# Mutations at a nanobody interface with a Catenulispora oxidase family protein

A glutamate on a β-strand lies at the centre of the site, flanked by valine, isoleucine and proline residues, with further charges around the rim. The target is a pyridoxamine 5'-phosphate oxidase family protein from Catenulispora, and the binder is a 113-residue nanobody. All structures and binding outcomes here are computational estimates, and none has been measured.

Target sequence: MTEDFAQIHLAPLLRVEAMYLLGDTGVGFVICAKEGMTTRRPGIHAVERGAVVILALMTAELEKQLDDELPVTYLVEAVDEATGAGWSVSVTGPVEIVVDPVLRAHYRRTLPGFESDRGVRVLRLIPRLVDGHRFHRISAAL

Starting nanobody: DVQLQASGGGSVQAGGSLRLSCVASQNIESFFSLGWYRQVPGSQRERVALIQNDYKDYAGSVEGRFTISRDNAKNSIYLQMNNLKPEDSAVYYCRAFDGTRYWGQGTQVTVSS

This is the structural model for those sequences.
């Protein structure tokens, strides 16, 4: 059986559209440097009053990035495996670690829970740069 | 923009005390996070103390000896440093965060044995 070739249409997202796709809550990745390369660390996020609040699994690399007060990039993607359609959004900006236990409890009520707090930090990211694309398959004509 | 003016550094013998002050050019109640950082030449800048709302967090090396506080009426934050040790010698910086990071100019603290 010969499968039809499909083409992928790629369109940039407006900032407001990208922030909407992040949704109230979701799962994504914090982008880290490791040994001169980039890696991803899982995060669970919520959007609250224009900030992205992230429960992130910490590594030495992410901890150094925060100690150096460097901006952080957070990536969220969704792809429908059946169609190959989807989107990606990256949010980059300054981040502050949340140390106040009352604030941590507040943010944890707005996020899907982790089963364990081990190695988890609460980060508050202010989106300075929001970048994203939507992509979808164009069906072959009959 | 926001300006932070740090003062109160100086030289002191080990075991002594100093109080650092930092005056902001605007209402400090608007900041998510206020803090003190320090740096020894050739090293990374290190967080010493943070205040978020009424919660105070300290680096382990200064816990029990240093106290961060604020006076909203004076737009000021403070660092009371007691039982100072030679390893506390550094340039100390105040910092505020509201989505943008604002740094004060450093004030030198020197602790001699």
């Amino acid at each position: 059986m010969t499968e039809d070739f499909a083409q992928i249409h790629l369109a940039p997202l407006l900032r407001v559209e990208a922030m909407y796709l992040l949704g109230d809550t979701g799962v994504g990745f914090v982008i880290c440097a490791k040994e001169g390369m980039t890696t991803r660390r899982p995060g669970i996020h919520a959007v609250e009053r224009g900030a992205v609040v992230i429960l992130a699994l910490m590594t030495a690399e992410l901890e150094k990035q925060l100690d150096d007060e460097l901006p952080v990039t957070y990536l969220v993607e969704a792809v429908d495996e059946a169609t190959g359609a989807g989107w990606s959004v990256s949010v980059t900006g300054p981040v502050e670690i949340v140390v106040d236990p009352v604030l941590r409890a507040h943010y944890r009520r707005t996020l899907p829970g982790f089963e364990s707090d081990r190695g988890v930090r609460v980060l508050r990211l202010i989106p300075r740069l929001v970048d994203g694309h939507r992509f979808h398959r164009i069906s072959a004509a009959l | 923009d926001v300006q932070l003016q740090a003062s109160g550094g100086g030289s002191v013998q080990a075991g002594g005390s100093l109080r650092l002050s930092c005056v902001a050019s605007q209402n400090i109640e608007s900041f998510f996070s206020l803090g003190w950082y320090r740096q020894v030449p050739g090293s990374q800048r290190e967080r010493v103390a943070l205040i978020q709302n009424d919660y105070k967090d300290y680096a382990g090396s200064v816990e029990g000896r240093f106290t961060i506080s604020r006076d909203n009426a004076k737009n000021s934050i403070y660092l009371q440093m007691n039982n100072l040790k030679p390893e506390d010698s550094a340039v100390y910086y105040c910092r505020a965060f509201d989505g943008t990071r604002y740094w004060g100019q450093g004030t030198q603290v020197t602790v001699s044995s």

Numbering is sequential along each chain and follows no antibody scheme. Initially, the central target glutamate, Glu96, meets binder Phe32, Ser33, Arg95 and Phe97. CDR2 lies along target residues 97–101, while CDR3 reaches target Glu69, Pro94 and Arg128. Each round mutates the parent, the best nanobody so far.

## Round 1: histidine in place of Gln52, asparagine in place of Tyr55

In CDR2, Gln52 hydrogen-bonds to the target backbone at Ile97, Val99 and Asp100, and Tyr55 rests against target Val99, Asp100 and Pro101. The prediction for the pair is a probable loss of affinity, and the parent stays. The variant cannot be placed reliably. Disrupted hydrogen bonding or lost aromatic packing could each be responsible.

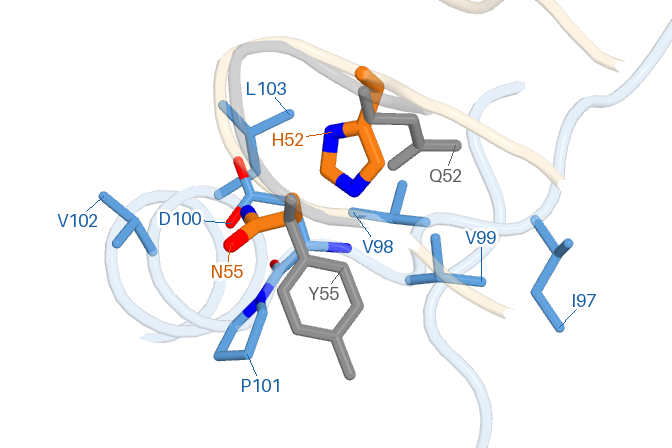
Histidine in place of Gln52 and asparagine in place of Tyr55, overlaid on the parent's pose beside target residues 97–103, with old side chains gray, new ones orange and target residues blue. Only one of the repeated predictions is pictured each time, with dashes for its possible hydrogen bonds; the description keeps to bonds found in a majority of the models.

## Round 2: isoleucine in place of Arg101

Arg101 in CDR3 forms a salt bridge with target Glu69, contacts Pro94 and hydrogen-bonds to the Val95 backbone. Introducing isoleucine is predicted to lower binding, so it is dropped. No dependable pose emerges, but a short, branched hydrocarbon presumably lacks both the reach and the hydrogen-bond donor used here.

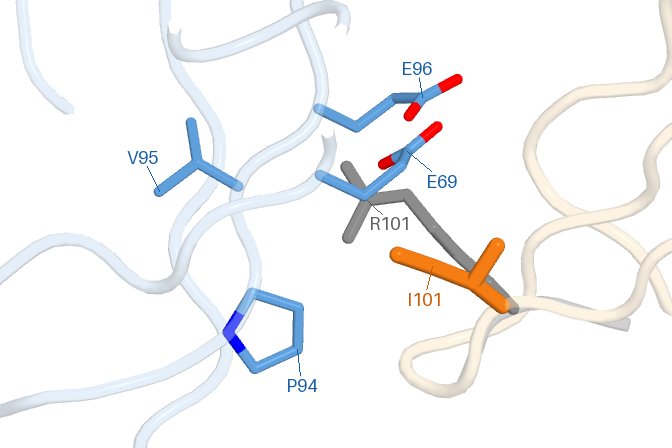
Isoleucine in place of Arg101, with target Glu69 and residues 94–96.

## Round 3: isoleucine in place of Asp57

Asp57 in CDR2 lies against target Val99. The modelled complex bearing isoleucine is likely no tighter or looser than that of the parent, which is kept. Isoleucine touches the same valine, suggesting that extra hydrophobicity adds little here.

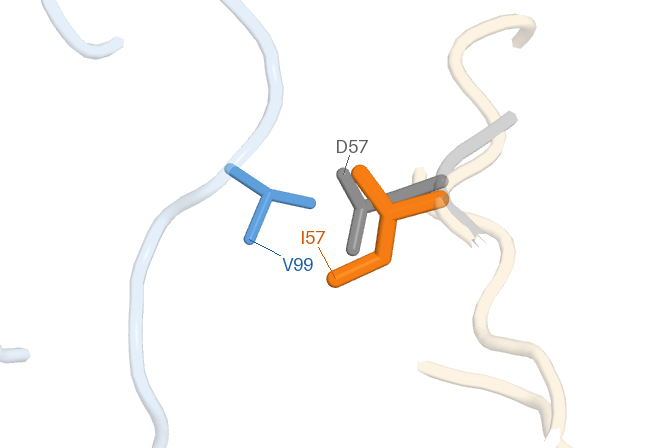
Isoleucine in place of Asp57, beside target Val99.

## Round 4: tyrosine in place of Gln52

Gln52, with its hydrogen bonds to the target backbone, now changes alone. The predicted interaction suffers, and glutamine stays. The variant's pose is uncertain, but a bulky phenol probably cannot reproduce the amide's paired donor and acceptor.

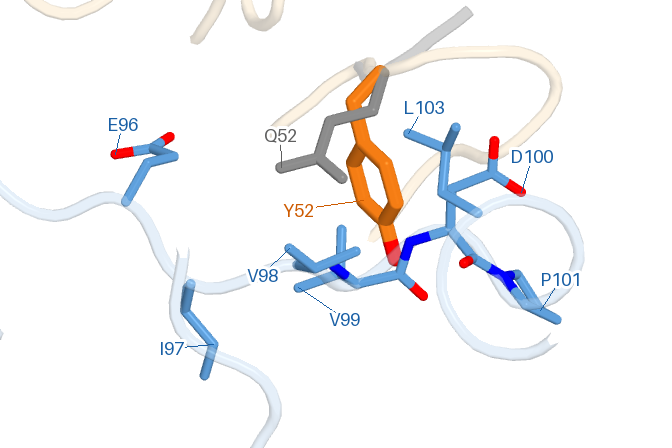
Tyrosine in place of Gln52, overlaid on the parent's pose near target residues 96–101.

## Round 5: arginine in place of Tyr55

The ring of binder Tyr55 covers target Val99, Asp100 and Pro101. In the computed complex, the arginine variant binds about as favorably as the parent, which is retained. Arginine keeps the Asp100 and Pro101 contacts, so its long side chain may substitute for much of the ring.

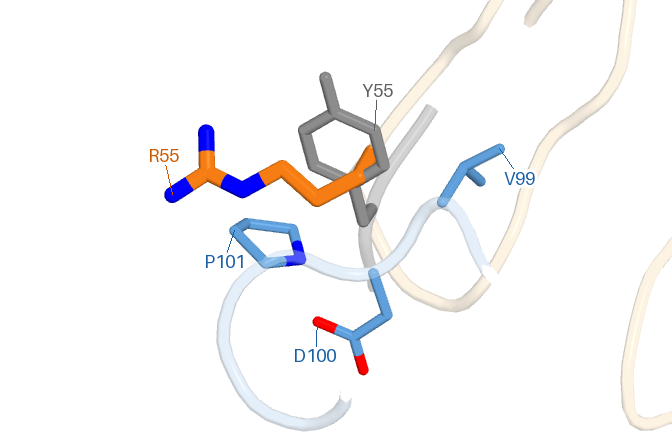
Arginine in place of Tyr55, with target Val99, Asp100 and Pro101.

## Round 6: aspartate, alanine, phenylalanine and asparagine in place of Gln52, Tyr55, Arg95 and Thr100

Binder Gln52 and Tyr55 hold the target loop around Val99, binder Arg95 pairs with target Glu69 and Glu96, and binder Thr100 hydrogen-bonds to target Arg128. Relative to the parent, predicted binding is weaker, and all four mutations are discarded. With no trustworthy pose, the cause is unresolved, although removing a cation and adding an anion plausibly suits these acidic surroundings poorly.

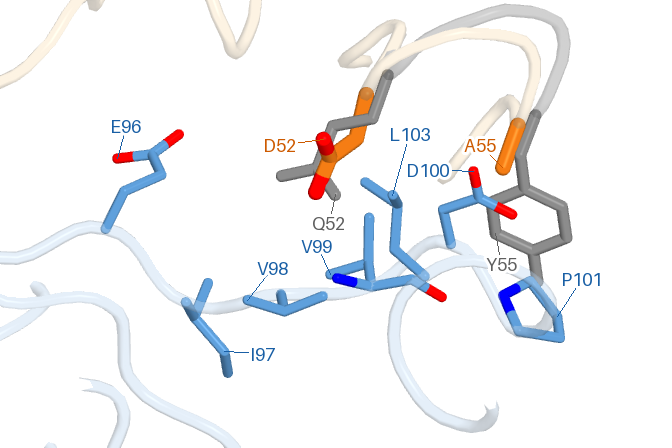
Aspartate in place of Gln52 and alanine in place of Tyr55, overlaid on the parent's pose near target residues 96–101.

## Round 7: phenylalanine in place of Gly99, serine in place of Thr100

Both original CDR3 residues hydrogen-bond to target Arg128, the glycine through its backbone. The prediction is a probable gain in affinity, and this variant becomes the parent. Ser100 keeps its hydrogen bond, while Phe99 only grazes target Arg49, Ile126 and Arg128. Binder Phe97 gains contact with target Val95 and Ile126, so the loop may settle better, though neither mutation can be credited alone.

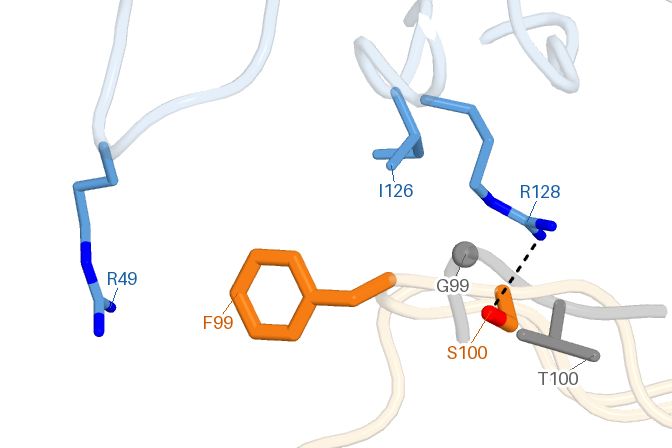
Phenylalanine in place of Gly99 and serine in place of Thr100, with target Arg49, Ile126 and Arg128.

## Round 8: arginine in place of Asp98

Asp98 in CDR3 makes only marginal contact with target Arg124 and Ile126. Introducing arginine is expected to raise binding, and it is carried forward. Arg98 merely brushes Ile126, while binder Gln52 gains packing against target Val98. The local contacts do not explain the improvement.

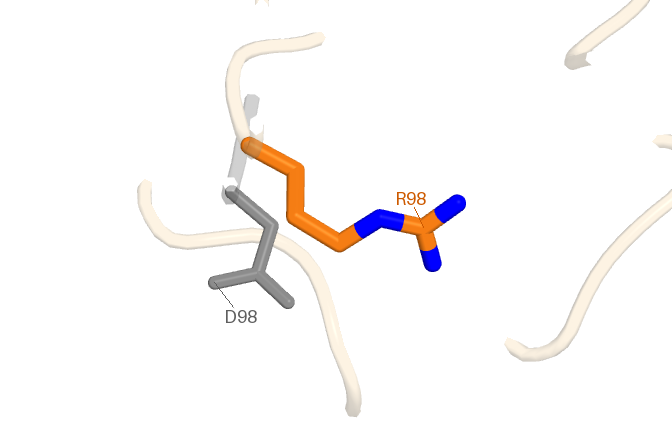
Arginine in place of Asp98, with no target residue near enough to draw.

## Round 9: tyrosine in place of Arg101

In the current parent, Arg101 contacts target Glu69 without a salt bridge and still hydrogen-bonds to the Val95 backbone. The modelled complex bearing tyrosine is likely tighter, and the mutation is adopted. Tyr101 preserves both interactions and adds packing against target Pro94 and Val95. Unlike isoleucine, it combines a broad ring with a distant hydrogen-bonding group, which may explain their different outcomes.

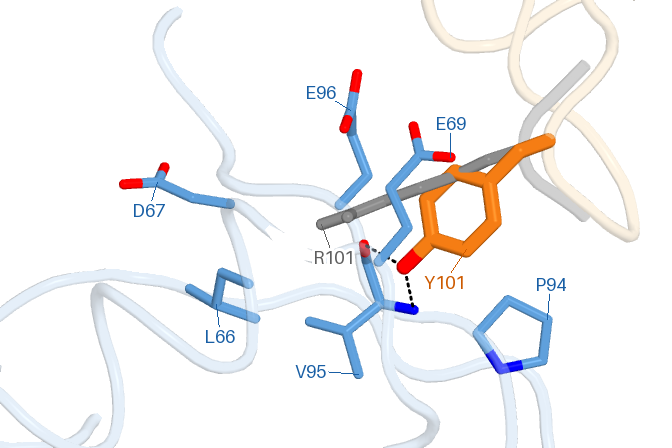
Tyrosine in place of Arg101, with target residues including Glu69, Pro94 and Val95.

## Round 10: aspartate in place of Phe99

Binder Phe99 now makes a backbone hydrogen bond to target Arg128. With aspartate, the predicted interaction benefits, giving a new parent. The backbone bond persists and no salt bridge appears. A carboxylate may simply suit the basic surroundings better than a largely unengaged ring.

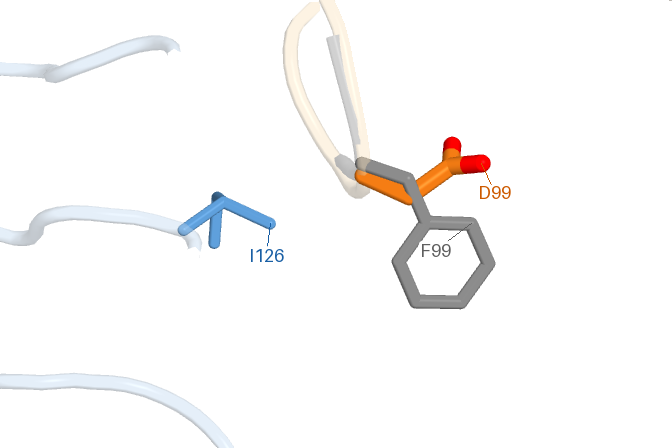
Aspartate in place of Phe99, near target Ile126.

## Round 11: glutamate in place of Ser100

Binder Ser100 hydrogen-bonds to target Arg128. In the computed complex, the glutamate variant binds about as favorably as the parent, so serine stays. Glutamate forms a salt bridge with Arg128, but the cost of desolvating and ordering it may cancel the benefit.

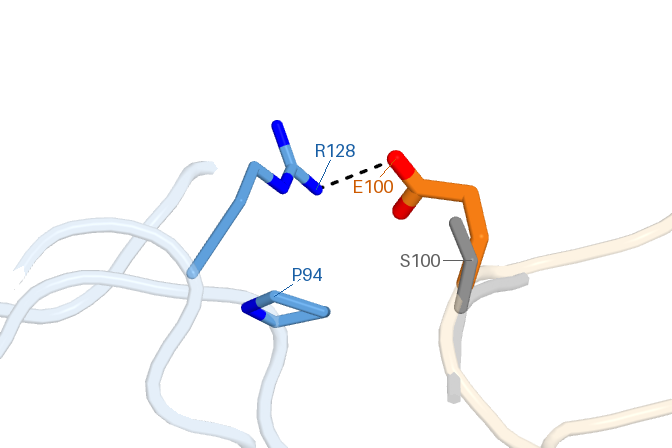
Glutamate in place of Ser100, with target Pro94 and Arg128.

## Round 12: histidine in place of Phe97

Phe97 in CDR3 nestles against target Pro94, Val95, Glu96 and Ile126. Against the parent, the histidine variant is predicted to bind far more weakly, and it is rejected. His97 retains only Pro94 and Glu96, and binder Leu50 and Asp57 lose contact with target Val99. The smaller, polar ring probably covers this mostly nonpolar patch poorly, unsettling CDR2 as well.

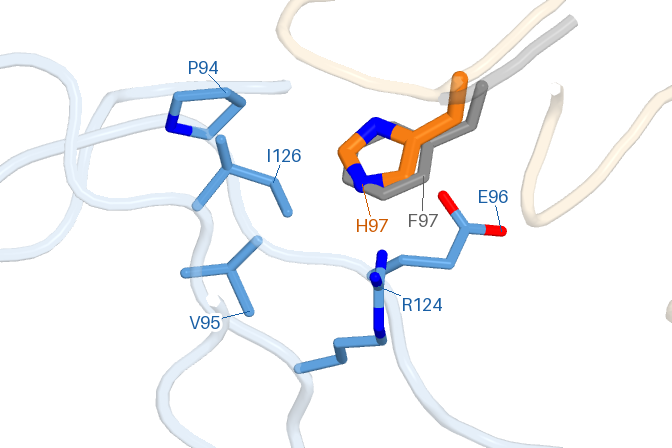
Histidine in place of Phe97, with target residues 94–96, Arg124 and Ile126.

## Round 13: serine in place of Phe97

This mutation removes the ring spanning target residues 94–96 and Ile126. The prediction is a large loss of affinity, and phenylalanine remains. Ser97 hydrogen-bonds to target Glu96, and binder Arg98 and Tyr101 gain contacts with target Arg124 and Ile126, respectively. However, binder Arg95 loses its salt bridge to target Glu69, and binder Asp99 its bond to target Arg128. The new contacts apparently cannot replace the ring's packing.

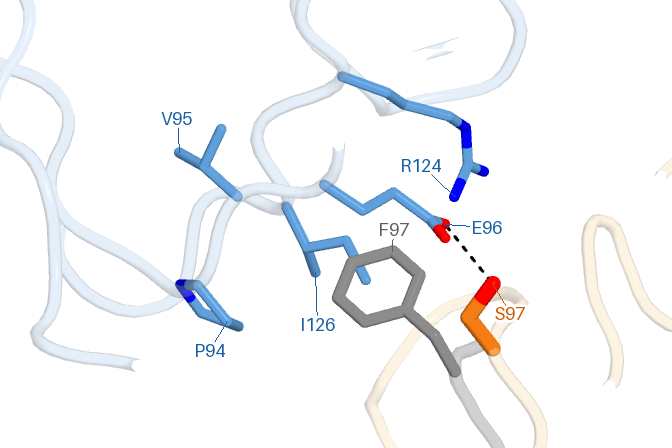
Serine in place of Phe97, with target residues 94–96, Arg124 and Ile126.

## Round 14: phenylalanine in place of Gln52

Binder Gln52 still hydrogen-bonds to the target backbone and lies against Val98 and Val99. Introducing phenylalanine is predicted to lower binding sharply, leaving the parent unchanged. No reliable pose is found. As with tyrosine, a ring probably fits poorly, and this one has no polar group to offer the backbone.

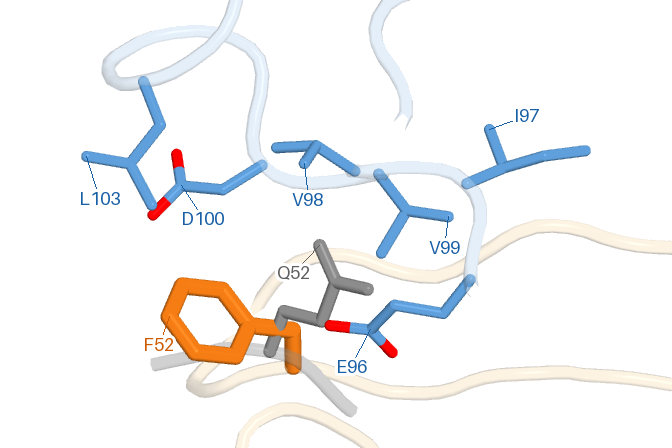
Phenylalanine in place of Gln52, overlaid on the parent's pose near target residues 96–100.

## Round 15: valine, glycine, glutamate and glycine in place of Ile28, Asn53, Asp57 and Ser100

Ile28 in CDR1 has no persistent target contact. Binder Asn53 and Ser100 hydrogen-bond to target Asp100 and Arg128, respectively, and binder Asp57 touches target Val99. The modelled complex bearing all four mutations is likely tighter, and they are kept.

Val28 and Gly53 make no lasting contact, Glu57 skims target Val99, and Gly100 scarcely reaches target Pro94 and Arg128. Binder Gln52 also loses its packing against target Val98. These reduced contacts do not explain the gain. The glycines might relieve loop strain, but no mutation's effect is isolated.

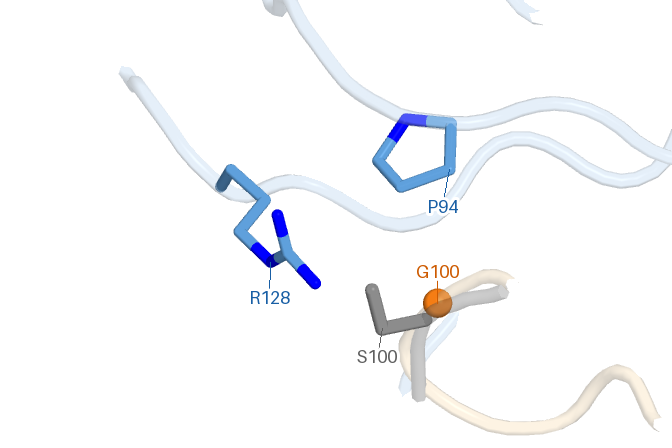
Glycine in place of Ser100, with target Pro94 and Arg128.

## The resulting design and the target's preferences

The round 15 variant is the best overall, with a confidently modelled interface and far better predicted binding than the start. It carries Val28, Gly53, Glu57, Arg98, Asp99, Gly100 and Tyr101.

Final nanobody: DVQLQASGGGSVQAGGSLRLSCVASQNVESFFSLGWYRQVPGSQRERVALIQGDYKEYAGSVEGRFTISRDNAKNSIYLQMNNLKPEDSAVYYCRAFRDGYYWGQGTQVTVSS

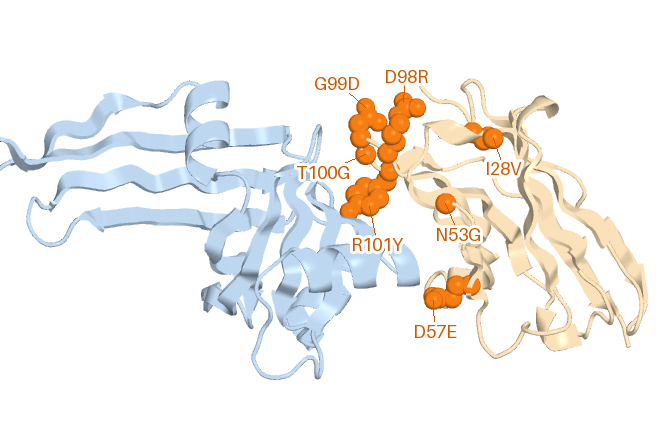
The final complex, with the target pale blue, the binder pale orange and side chains that differ from the start as orange spheres.

The predictions favor a binder with glutamine at 52 to hydrogen-bond to the target backbone, phenylalanine at 97 to cover the patch between target Pro94 and Ile126, and tyrosine at 101 to combine packing with a bond to the target's Val95 backbone. Binder Phe32, Ser33, Leu50, Arg95 and Trp103 add packing and engage target Glu69 and Glu96, although none is tested alone.

The binder's periphery appears more permissive. Position 55 accepts tyrosine or arginine, 57 accepts acidic or aliphatic residues, and the hydrogen bonds at 53 and 100 seem dispensable. Arginine is favored over aspartate at 98, and aspartate over phenylalanine at 99, while a salt bridge from 100 adds no evident benefit. The predictions argue against aromatic rings at 52, histidine or serine at 97, and isoleucine at 101.